# Minibinder variants against a Sulfurimonas plasmid stabilization system protein

The target is a plasmid stabilization system protein from Sulfurimonas; the sequence shown may be only one domain of it.

Target sequence: MRIVRSKKYTTSLQEIMKFISFDSKNRALGFRNQLDKQISNIVNMPYKCRKSIYFDDEDIRDLIYKGYTIVYKVDEEKSTITIAGIKKYKAEL

Starting design, a 93-residue minibinder: NKEKEEFLKSILNFIRFAPNDDEVIEYLEKKYPGDKELIDLVKEYLKYLAMFDKKANEGDDSEETKKKIAKLMKKLDILFEKIEKRLEKLINQ

Structure prediction before any mutation:
């Protein structure tokens, strides 16, 4: 399966990396590299992560990393996983 | 006092988002040598953050799991506030 990153995800990640990088670009790159590693592992078990709390769709899943939610959609017909966004973990209610 | 607020925000973001916990601890020990209070708080915060990510990723929507996640979030908020207050004192010295 192929992973595609949306512009919304990329833009939001850049904002997060800005806040991480106060005196070292290498630390912000380290966060991104670990997140990319977590994302690349999605293809091994696309439905392992829970159903997204933001959408009523079994193909939309949530991956949690460092208190952030990475929302992605599995498209088996196109063999594509789309990384739709990254946002702070939202407590229910 | 904008400069101090921005510096405090940058350190707090580094603590939360740096991928390597040992690097965070090393930086703070060098920056604030001998401040065991800060180091112990940050170590505890990073431990609970890892526990939160793990529990949130399990995909269990039970009421028991939701209560455990809420408890972890409250603990993280308390620890982060204590870290913020300690850093604020250190920055203002």
């Amino acid at each position: 399966m192929r992973i595609v990153r949306s512009k919304k995800y990329t833009t939001s990640l850049q904002e997060i990396m800005k806040f991480i990088s106060f005196d070292s670009k290498n630390r912000a790159l380290g966060f991104r590299n670990q997140l990319d590693k977590q994302i690349s592992n999605i293809v091994n078990m696309p439905y392992k992560c829970r159903k997204s709390i933001y959408f009523d769709d079994e193909d939309i899943r949530d991956l949690i990393y460092k208190g952030y939610t990475i929302v992605y959609k599995v498209d088996e017909e196109k063999s594509t996983i789309t990384i739709a966004g990254i946002k702070k973990y939202k407590a229910e209610l | 006092n904008k400069e101090k607020e921005e510096f405090l925000k940058s350190i707090l973001n580094f603590i939360r988002f740096a991928p390597n916990d040992d690097e965070v601890i090393e930086y703070l020990e060098k920056k604030y040598p001998g401040d065991k209070e800060l180091i112990d708080l940050v170590k505890e915060y990073l431990k609970y953050l890892a526990m939160f990510d793990k529990k949130a990723n399990e995909g269990d929507d039970s009421e028991e799991t939701k209560k455990k996640i809420a408890k972890l979030m409250k603990k993280l908020d308390i620890l982060f506030e204590k870290i913020e207050k300690r850093l604020e004192k250190l920055i203002n010295q």

Everything below, structures and binding outcomes alike, was estimated computationally from predicted interfaces, and none of it has been measured.

## 1. Positions 52, 53, 59 and 69

This variant combined phenylalanine 52 to valine, aspartate 53 to leucine, glycine 59 to asparagine and isoleucine 69 to glutamate. It underperformed the starting design in silico, and none of the four was kept. In the starting design, Phe52 on helix 3 packed against the target's Gly67 and Tyr89, while the side chain of neighboring Asp53 hydrogen-bonded to the backbone of target Lys66 and Gly67. Gly59 and Ile69 made only marginal contact. The variant's model gave no reliable placement, so its new contacts can't be read. Leucine cannot replace aspartate's hydrogen bonds, which may have contributed, but the four mutations were not separated.

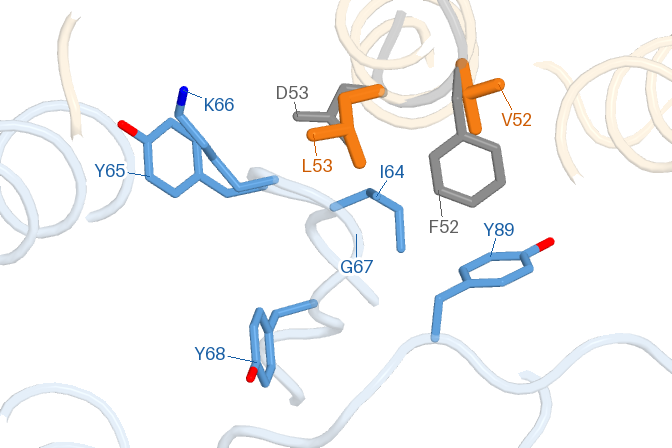
Aspartate 53 to leucine and phenylalanine 52 to valine, with the old side chains in gray, the new ones in orange and target residues including Tyr65, Lys66, Gly67 and Tyr89 in blue; the variant is laid onto the earlier design's pose. Here and below, any dashes link polar atoms that lie close in one sampled model; some don't hold up in repeat predictions, and the text doesn't count them.

## 2. Positions 16, 17, 53 and 61

Here arginine 16 to methionine, phenylalanine 17 to asparagine, aspartate 53 to glutamate and aspartate 61 to tyrosine were made together. The variant underperformed in silico, leaving the starting design as the best design so far. Arg16, on helix 1, sat near target Lys88, a pairing of like charges. Phe17 packed on the target's Ile20, Phe31 and Tyr68, Asp53 held the Lys66 and Gly67 backbone, and Asp61 only grazed Arg50. No trustworthy pose came out for the variant. One plausible factor is that asparagine, small and polar, was a poor substitute for an aromatic ring among those mostly hydrophobic neighbors.

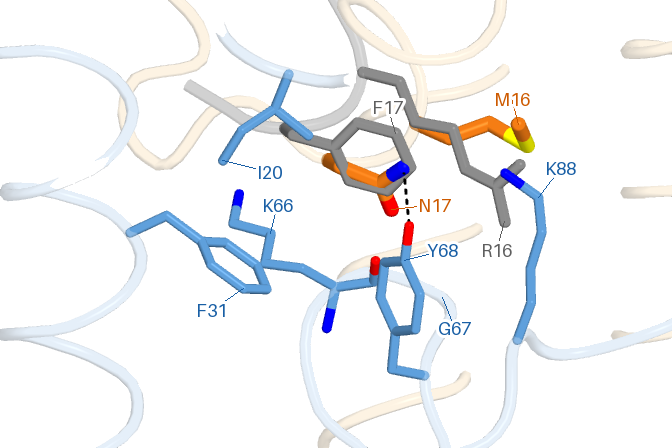
Phenylalanine 17 to asparagine and arginine 16 to methionine, shown with target residues including Ile20, Phe31, Tyr68 and Lys88.

## 3. Position 13

The only mutation was asparagine 13 to phenylalanine, on helix 1. It underperformed in silico and was dropped. Asn13 had packed on target Phe19 and used its side chain to hydrogen-bond to that residue's backbone. Phenylalanine cannot make that side-chain bond and is much larger. Its bulk may have been hard to accommodate, though the model was too uncertain to show where the ring would go.

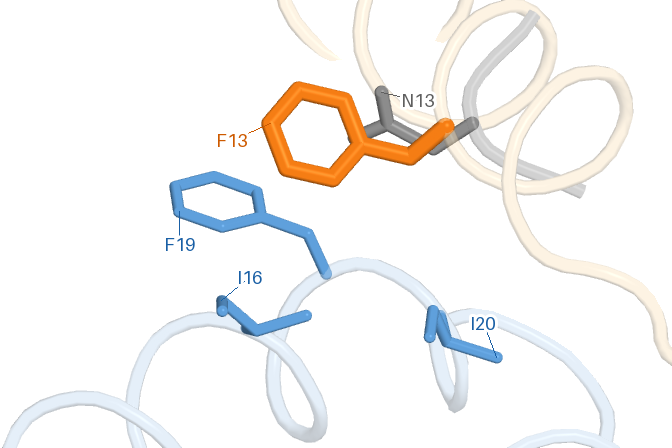
Asparagine 13 to phenylalanine, shown with target residues Ile16, Phe19 and Ile20.

## 4. Positions 13 and 59

Asparagine 13 to isoleucine was paired with glycine 59 to asparagine. In silico the pair outperformed the starting design by a wide margin, and both mutations were carried forward. Ile13 gave up the hydrogen bond to the Phe19 backbone but packed on Phe19, Ile20, Phe22 and Asp23 of the target. In the loop after helix 3, Asn59 packed on target Arg50, which glycine had hardly reached. Elsewhere, binder Lys9 came to rest on Phe22, Phe17 added Phe19, and the side chain of Arg16 hydrogen-bonded to the backbone of Lys66; Ser10 lost its packing on Phe22. A hydrophobic side chain of moderate size appears to suit the patch facing position 13, but the share owed to Asn59 is unknown.

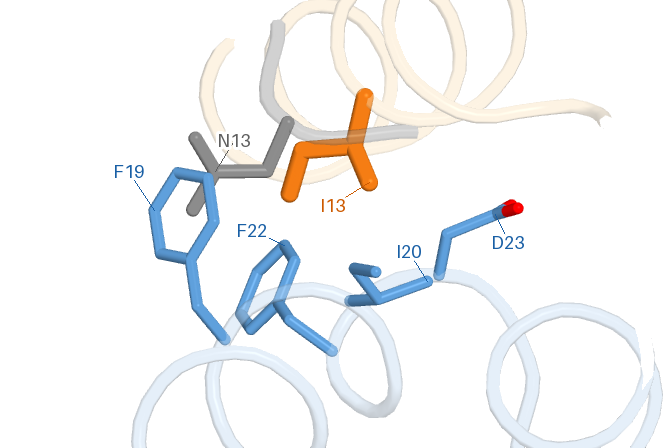
Asparagine 13 to isoleucine, shown with target residues Phe19, Ile20, Phe22 and Asp23.

## 5. Position 17

Phenylalanine 17 to histidine was tested alone. It outperformed the best design so far in silico and was kept. Phe17 had packed on the target's Phe19, Ile20, Phe31 and Tyr68. His17 kept all four contacts and added a hydrogen bond to Tyr68. The likely advantage is that histidine is both aromatic and polar, so it could stack among these residues and still satisfy a polar partner. The model also gained a salt bridge from binder Glu23 to target Arg27, packing of Phe52 on Ile64, and a hydrogen bond from the backbone of Ala56 to Arg50.

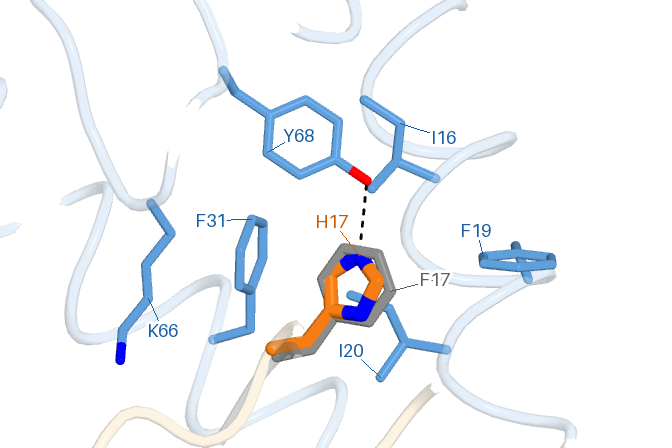
Phenylalanine 17 to histidine, shown with target residues including Phe19, Ile20, Phe31 and Tyr68.

## 6. Positions 6, 10, 57 and 58

This variant carried glutamate 6 to tyrosine, serine 10 to methionine, asparagine 57 to tyrosine and glutamate 58 to asparagine. It underperformed by a wide margin in silico, and all four were discarded. On helix 1, Glu6 had packed on target Phe22, and Ser10 had touched Phe22 and Asp23 while hydrogen-bonding to Asp23. At the end of helix 3, the Asn57 side chain had bonded to the backbone of Ile64, and the backbone of Glu58 to Arg50. The variant's pose was too uncertain to compare. Methionine cannot hydrogen-bond to Asp23 as serine did, which is one possible cost among several.

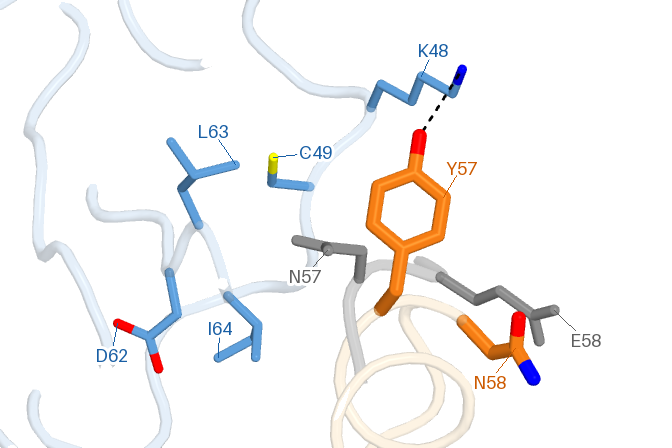
Asparagine 57 to tyrosine and glutamate 58 to asparagine, shown with target residues including Lys48, Cys49 and Ile64.

## 7. Positions 6, 53, 61 and 73

Four mutations were made at once: glutamate 6 to lysine, aspartate 53 to glutamate, aspartate 61 to glutamate and methionine 73 to histidine. Together they outperformed the best design so far in silico, and all four were carried forward. Lys6 still packed on target Phe22, and His73 on helix 4 still packed on Tyr89. Glu53 kept a side-chain hydrogen bond to the backbone of Lys66 but lost the one to Gly67, along with packing on Tyr65 and Lys66. Glu61 gained a bond to the backbone of Lys51, perhaps because glutamate is longer than aspartate. Binder Lys66 also formed a salt bridge with target Glu92. Against this, Arg16 and Leu49 lost their contacts with target Lys66, and Phe52 lost Gly67. The contacts don't show which mutation mattered most.

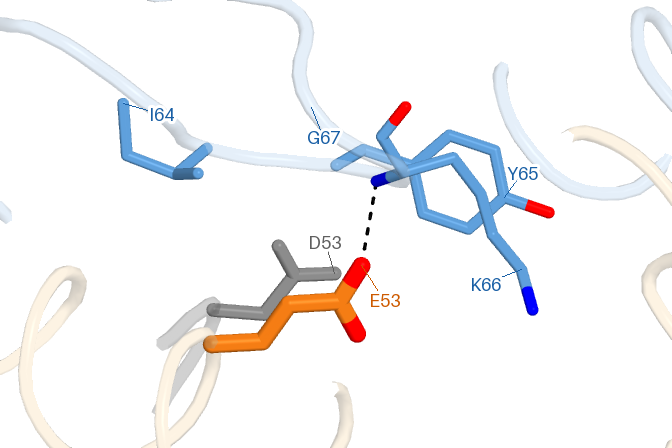
Aspartate 53 to glutamate, shown with target residues Ile64, Tyr65, Lys66 and Gly67.

## 8. Positions 9, 13, 27 and 69

Lysine 9 to arginine, isoleucine 13 to leucine, tyrosine 27 to phenylalanine and isoleucine 69 to leucine formed the next variant. It fell far short of the best design so far in silico, so none was adopted. Arg9 kept target Phe22 and added Phe19, while positions 27 and 69 stayed marginal. Leu13, however, touched only Phe19, where Ile13 had also reached Ile20, Phe22 and Asp23. Leucine is the same size as isoleucine but branched differently, so shape may matter here. His17 also lost Phe19, Glu23 its salt bridge with Arg27, and Phe52 its packing on Ile64. The mutations' separate effects remain unresolved.

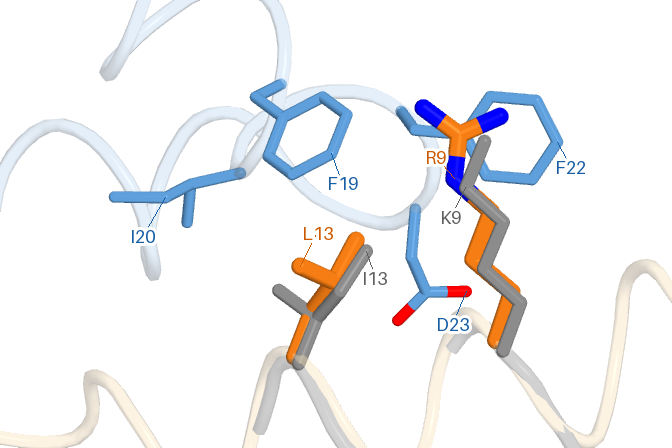
Isoleucine 13 to leucine and lysine 9 to arginine, shown with target residues Phe19, Ile20, Phe22 and Asp23.

## 9. Position 14

On helix 1, phenylalanine 14 to aspartate was the sole mutation. In silico it underperformed by a wide margin, and phenylalanine stayed. Phe14 had packed on target Arg27. Asp14 still packed there and formed a salt bridge with it, as expected for opposite charges. Yet binder Glu23 lost its own salt bridge with Arg27, and Ile13 lost Asp23. The new charge pair thus seems to have replaced an existing one, at the cost of a large aromatic side chain.

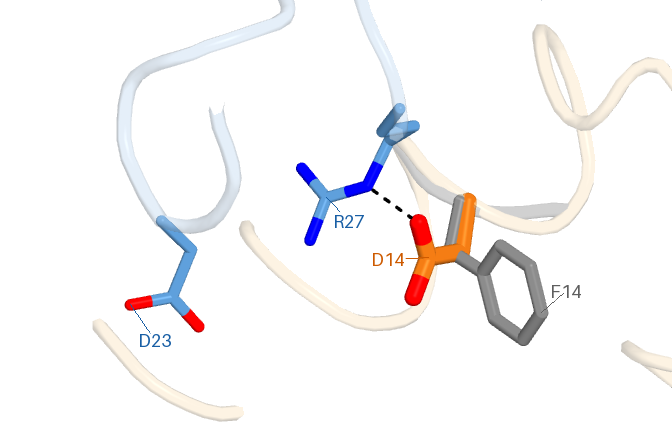
Phenylalanine 14 to aspartate, shown with target residues Asp23 and Arg27.

## 10. Position 67

Lysine 67 to glutamate, on helix 4, was tested alone. It performed about on par with the best design so far in silico and was not carried forward. Both side chains only skimmed target Leu93. With so little contact, even a reversal of charge probably had little to act on.

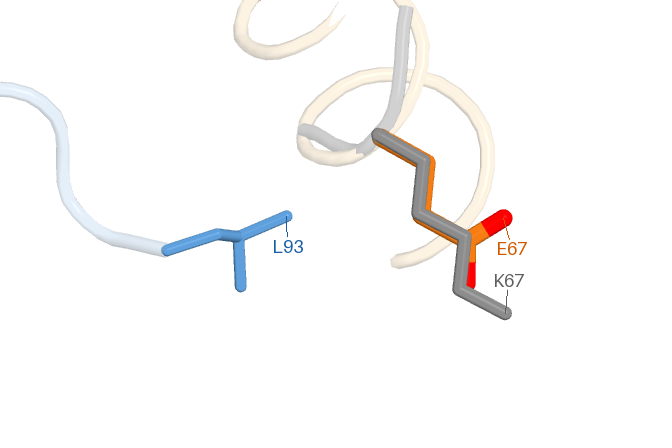
Lysine 67 to glutamate, shown with target residue Leu93.

## 11. Positions 56 and 60

Alanine 56 to glutamate was combined with aspartate 60 to leucine. The pair underperformed badly in silico and was rejected. Ala56, on helix 3, had packed on target Ile64, and its backbone had hydrogen-bonded to Arg50. Asp60, in the following loop, had made only slight contact with Arg50. No dependable pose was predicted for the variant. A longer, charged side chain at position 56 may have been unwelcome against Ile64, but the leucine could also have contributed.

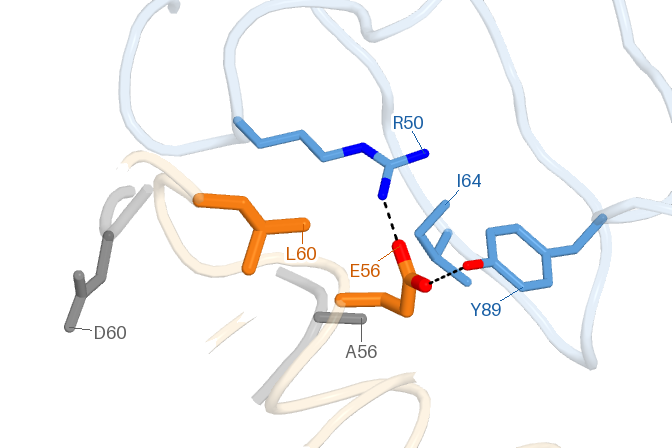
Alanine 56 to glutamate and aspartate 60 to leucine, shown with target residues Arg50, Ile64 and Tyr89.

## 12. Positions 9 and 53

This variant joined lysine 9 to histidine with glutamate 53 to aspartate, the latter restoring the original residue. In silico it underperformed by a wide margin, so Lys9 and Glu53 remained. His9 had no lasting contact with the target, whereas Lys9 had packed on Phe22. Asp53 regained Tyr65, Lys66 and the Gly67 backbone, and Arg16, Leu49 and Phe52 recovered earlier contacts too. Losses came elsewhere: Ile13 from Asp23, Glu23 from Arg27, and the backbone-to-backbone hydrogen bond between Asn59 and target Lys48. More contacts around position 53 did not bring a better prediction, and the two mutations cannot be told apart.

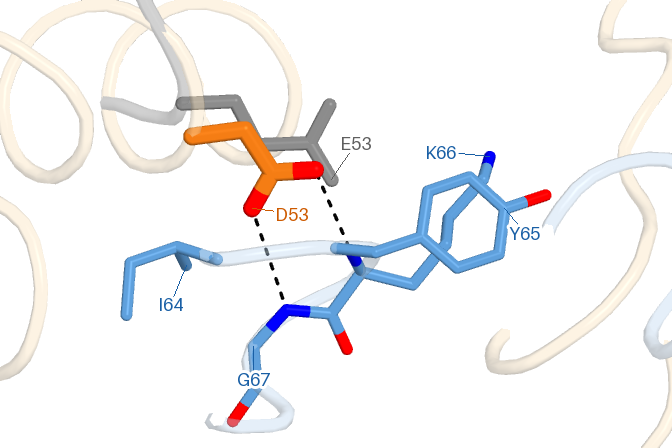
Glutamate 53 to aspartate, shown with target residues Ile64, Tyr65, Lys66 and Gly67.

## 13. Positions 17 and 53

Histidine 17 to phenylalanine and glutamate 53 to aspartate returned two positions to their starting residues. The variant trailed the best design so far by a wide margin in silico, and neither reversal was kept. Phe17 packed on the same four target residues as His17 but lacked the hydrogen bond to Tyr68, which phenylalanine's nonpolar side chain cannot supply. Asp53 regained packing on Tyr65 and kept its bond to the Lys66 backbone. Leu49 gained Lys66 and Asn59 gained Cys49, but Ile13 lost Asp23, Glu23 lost Arg27, and Asn59 lost its backbone bond to Lys48. The shares of the two reversals remain unknown.

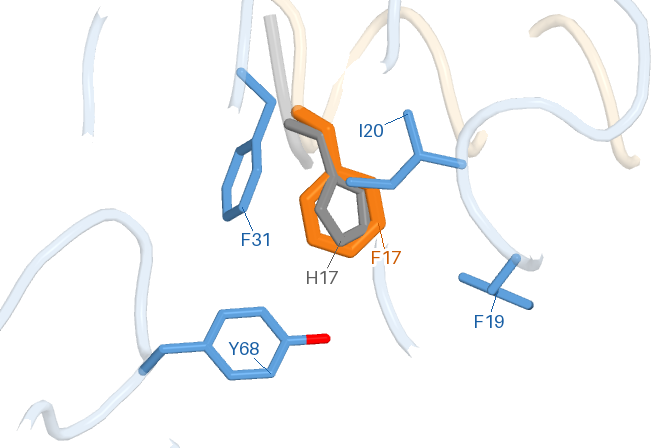
Histidine 17 to phenylalanine, shown with target residues Phe19, Ile20, Phe31 and Tyr68.

## 14. Position 17

Histidine 17 to leucine was a single mutation. It underperformed by a wide margin in silico, and histidine was retained. Leu17 packed on target Ile20, Phe31, Lys66 and Tyr68, but lost Phe19 and the hydrogen bond to Tyr68. Nearby, Ile13 lost Phe22 and Asp23, and Lys9 lost Phe22, while Ser10 gained Phe22 and Arg16 gained Tyr68. Leucine is hydrophobic but neither aromatic nor able to hydrogen-bond through its side chain, which probably explains part of the deficit.

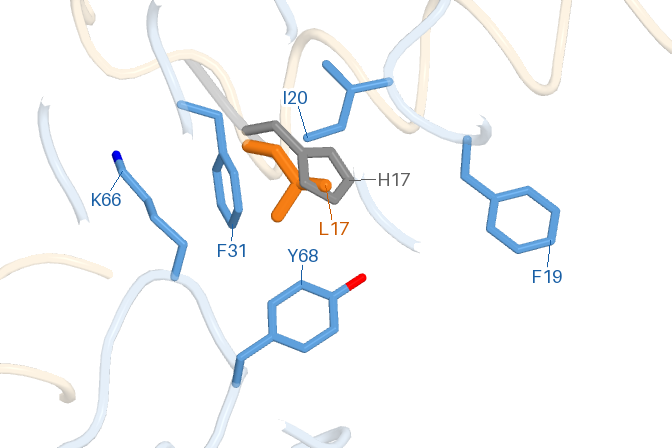
Histidine 17 to leucine, shown with target residues including Phe19, Ile20, Phe31 and Tyr68.

## 15. Positions 52 and 57

Phenylalanine 52 to isoleucine and asparagine 57 to arginine were introduced together on helix 3. They underperformed by a wide margin in silico and were not carried forward. Ile52 still packed on target Ile64 but lost Tyr89. Arg57 lost both its packing on Ile64 and the side-chain bond to that residue's backbone, leaving only faint contact with Lys48. The binder's pose shifted, and the Asn59–Lys48 backbone bond and Lys66–Glu92 salt bridge disappeared. Arginine's size and its positive charge near Lys48 may have worked against it, though the isoleucine cannot be excluded.

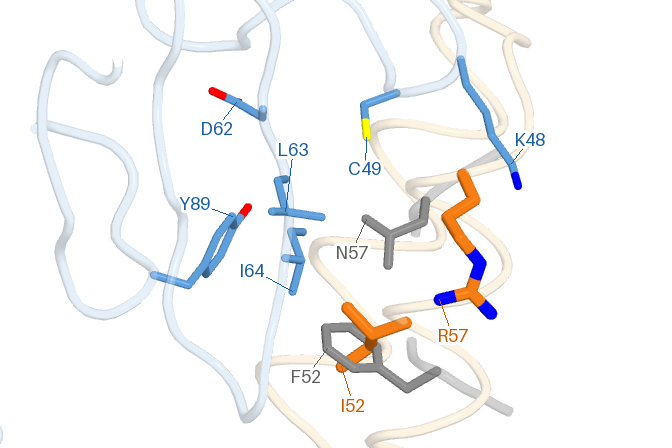
Asparagine 57 to arginine and phenylalanine 52 to isoleucine, shown with target residues including Lys48, Ile64 and Tyr89.

## 16. Positions 6, 9, 14 and 56

The mutations were lysine 6 to phenylalanine, lysine 9 to glutamate, phenylalanine 14 to leucine and alanine 56 to valine. This variant was far behind the best design so far in silico, and all four were dropped. Lys6 and Lys9 had both packed on target Phe22, Phe14 on Arg27, and Ala56 on Ile64. The model offered no convincing pose, so the individual losses can't be traced. Replacing Phe14 removed an aromatic ring next to Arg27, which may have been one of the costs.

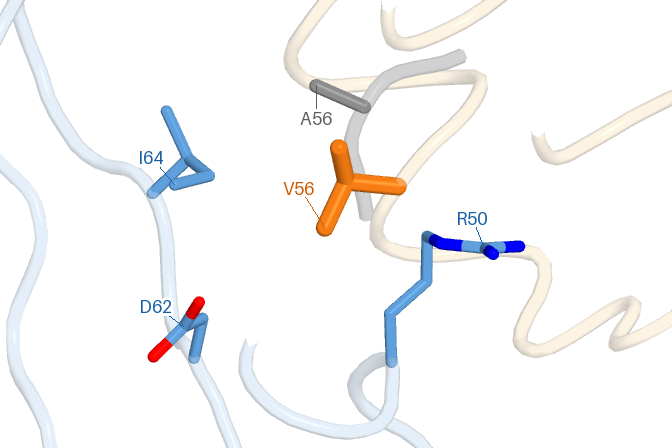
Alanine 56 to valine, shown with target residues Arg50, Asp62 and Ile64.

## 17. Positions 10 and 13

Serine 10 to phenylalanine accompanied isoleucine 13 to valine. In silico the variant underperformed by a wide margin, and both original residues stayed. Phe10 packed on target Phe22, Asp23 and Arg27 but gave up serine's hydrogen bond to Asp23. Val13 kept Phe19 and Ile20 and lost Phe22 and Asp23, as might be expected from a smaller side chain. Whether the bulk at position 10 or the lost reach at 13 weighed more is unresolved.

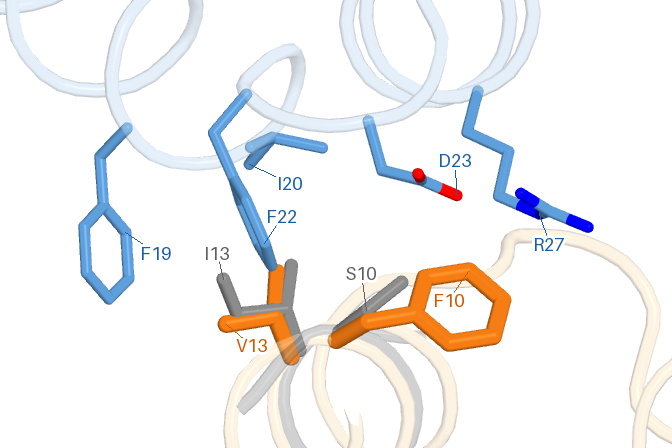
Isoleucine 13 to valine and serine 10 to phenylalanine, shown with target residues including Phe19, Phe22, Asp23 and Arg27.

## 18. Positions 70 and 73

On helix 4, alanine 70 to threonine was made alongside histidine 73 to tyrosine. The variant was level with the best design so far in silico, and neither mutation was adopted. Thr70 packed on target Leu93 just as Ala70 had, and Tyr73 packed on Tyr89 as His73 had. The unchanged contacts, including an aromatic residue opposite Tyr89, fit the flat result.

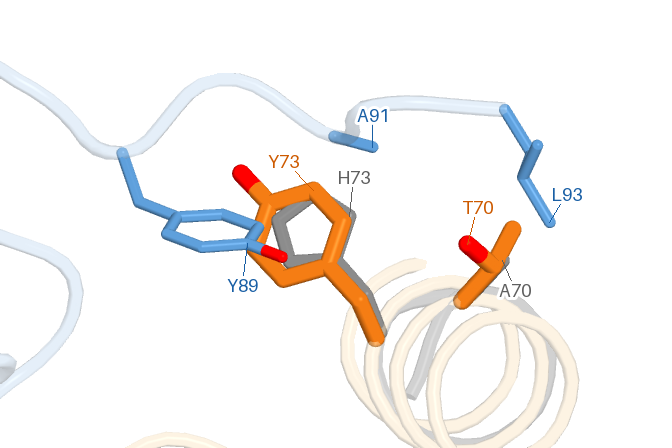
Histidine 73 to tyrosine and alanine 70 to threonine, shown with target residues Tyr89, Ala91 and Leu93.

## 19. Positions 10 and 17

Serine 10 to glutamate was combined with histidine 17 to asparagine. The variant underperformed by a wide margin in silico and was not kept. Ser10 had hydrogen-bonded to target Asp23, and His17 had packed on Phe19, Ile20, Phe31 and Tyr68 while bonding to Tyr68. The predicted pose was too unsure to show what replaced these contacts. Glutamate would bring a negative charge close to Asp23, a likely source of repulsion, but asparagine's missing ring is an equally open explanation.

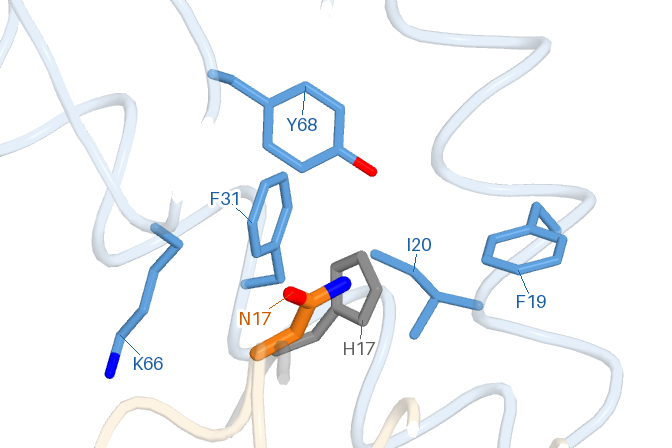
Histidine 17 to asparagine, laid onto the earlier design's pose and shown with target residues including Phe19, Ile20, Phe31 and Tyr68.

## Final design

The overall best was the variant from section 7, which combined Lys6, Ile13, His17, Glu53, Asn59, Glu61 and His73. It outperformed the starting design by a wide margin in silico, with a confidently predicted interface.

Final design: NKEKEKFLKSILIFIRHAPNDDEVIEYLEKKYPGDKELIDLVKEYLKYLAMFEKKANENDESEETKKKIAKLHKKLDILFEKIEKRLEKLINQ

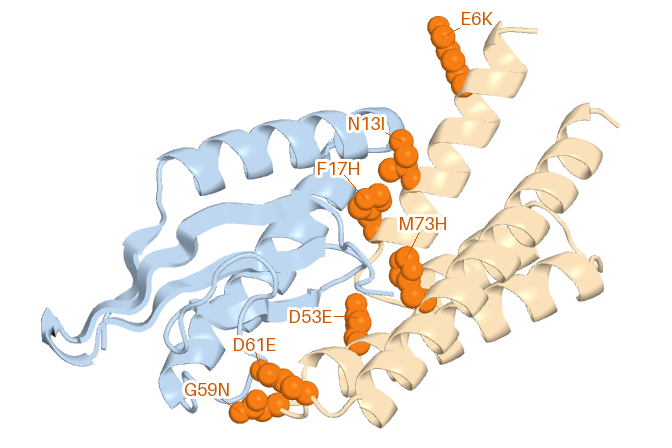
The whole final complex, with the target in pale blue, the binder in pale orange, and the side chains that differ from the start as orange spheres.

## What this target wants from a binder

The predictions favor a first helix that presents a specific mix of side chains. Position 13 faces target Phe19, Ile20, Phe22 and Asp23 and did best with isoleucine: phenylalanine lost on its own, while leucine and valine lost in company. Position 17 favors a ring that can also hydrogen-bond to Tyr68. Histidine beat phenylalanine and leucine in single-mutation comparisons, and asparagine appeared only in losing combinations. Phenylalanine 14 is favored beside Arg27, since aspartate lost alone even with a salt bridge. A small, polar serine at position 10 suits Asp23, although its larger replacements were never tested alone. Lysines at 6 and 9 can rest on Phe22, with similar uncertainty about the alternatives.

On helix 3, the predictions favor phenylalanine 52 against Ile64 and Tyr89, small alanine 56 against Ile64, and asparagine 57 for its side-chain bond to the Ile64 backbone. Changes at all three lost, but always with other mutations. An acidic residue at 53 can hold the Lys66 backbone; glutamate arrived in a winning group but also appeared in a losing one, so its edge over aspartate is unproven. Asn59 and Glu61 offer polar contacts with the loop around Lys48 to Lys51, again without isolated credit.

Helix 4 looks more forgiving. Histidine or tyrosine at 73 can pack on Tyr89, alanine or threonine at 70 can meet Leu93, and position 67 tolerated either charge. Lys66 can pair with Glu92. What the predictions advise against is bulk without fit at position 13, loss of the ring at 14 or 17, and trading away established hydrogen bonds for extra contact alone.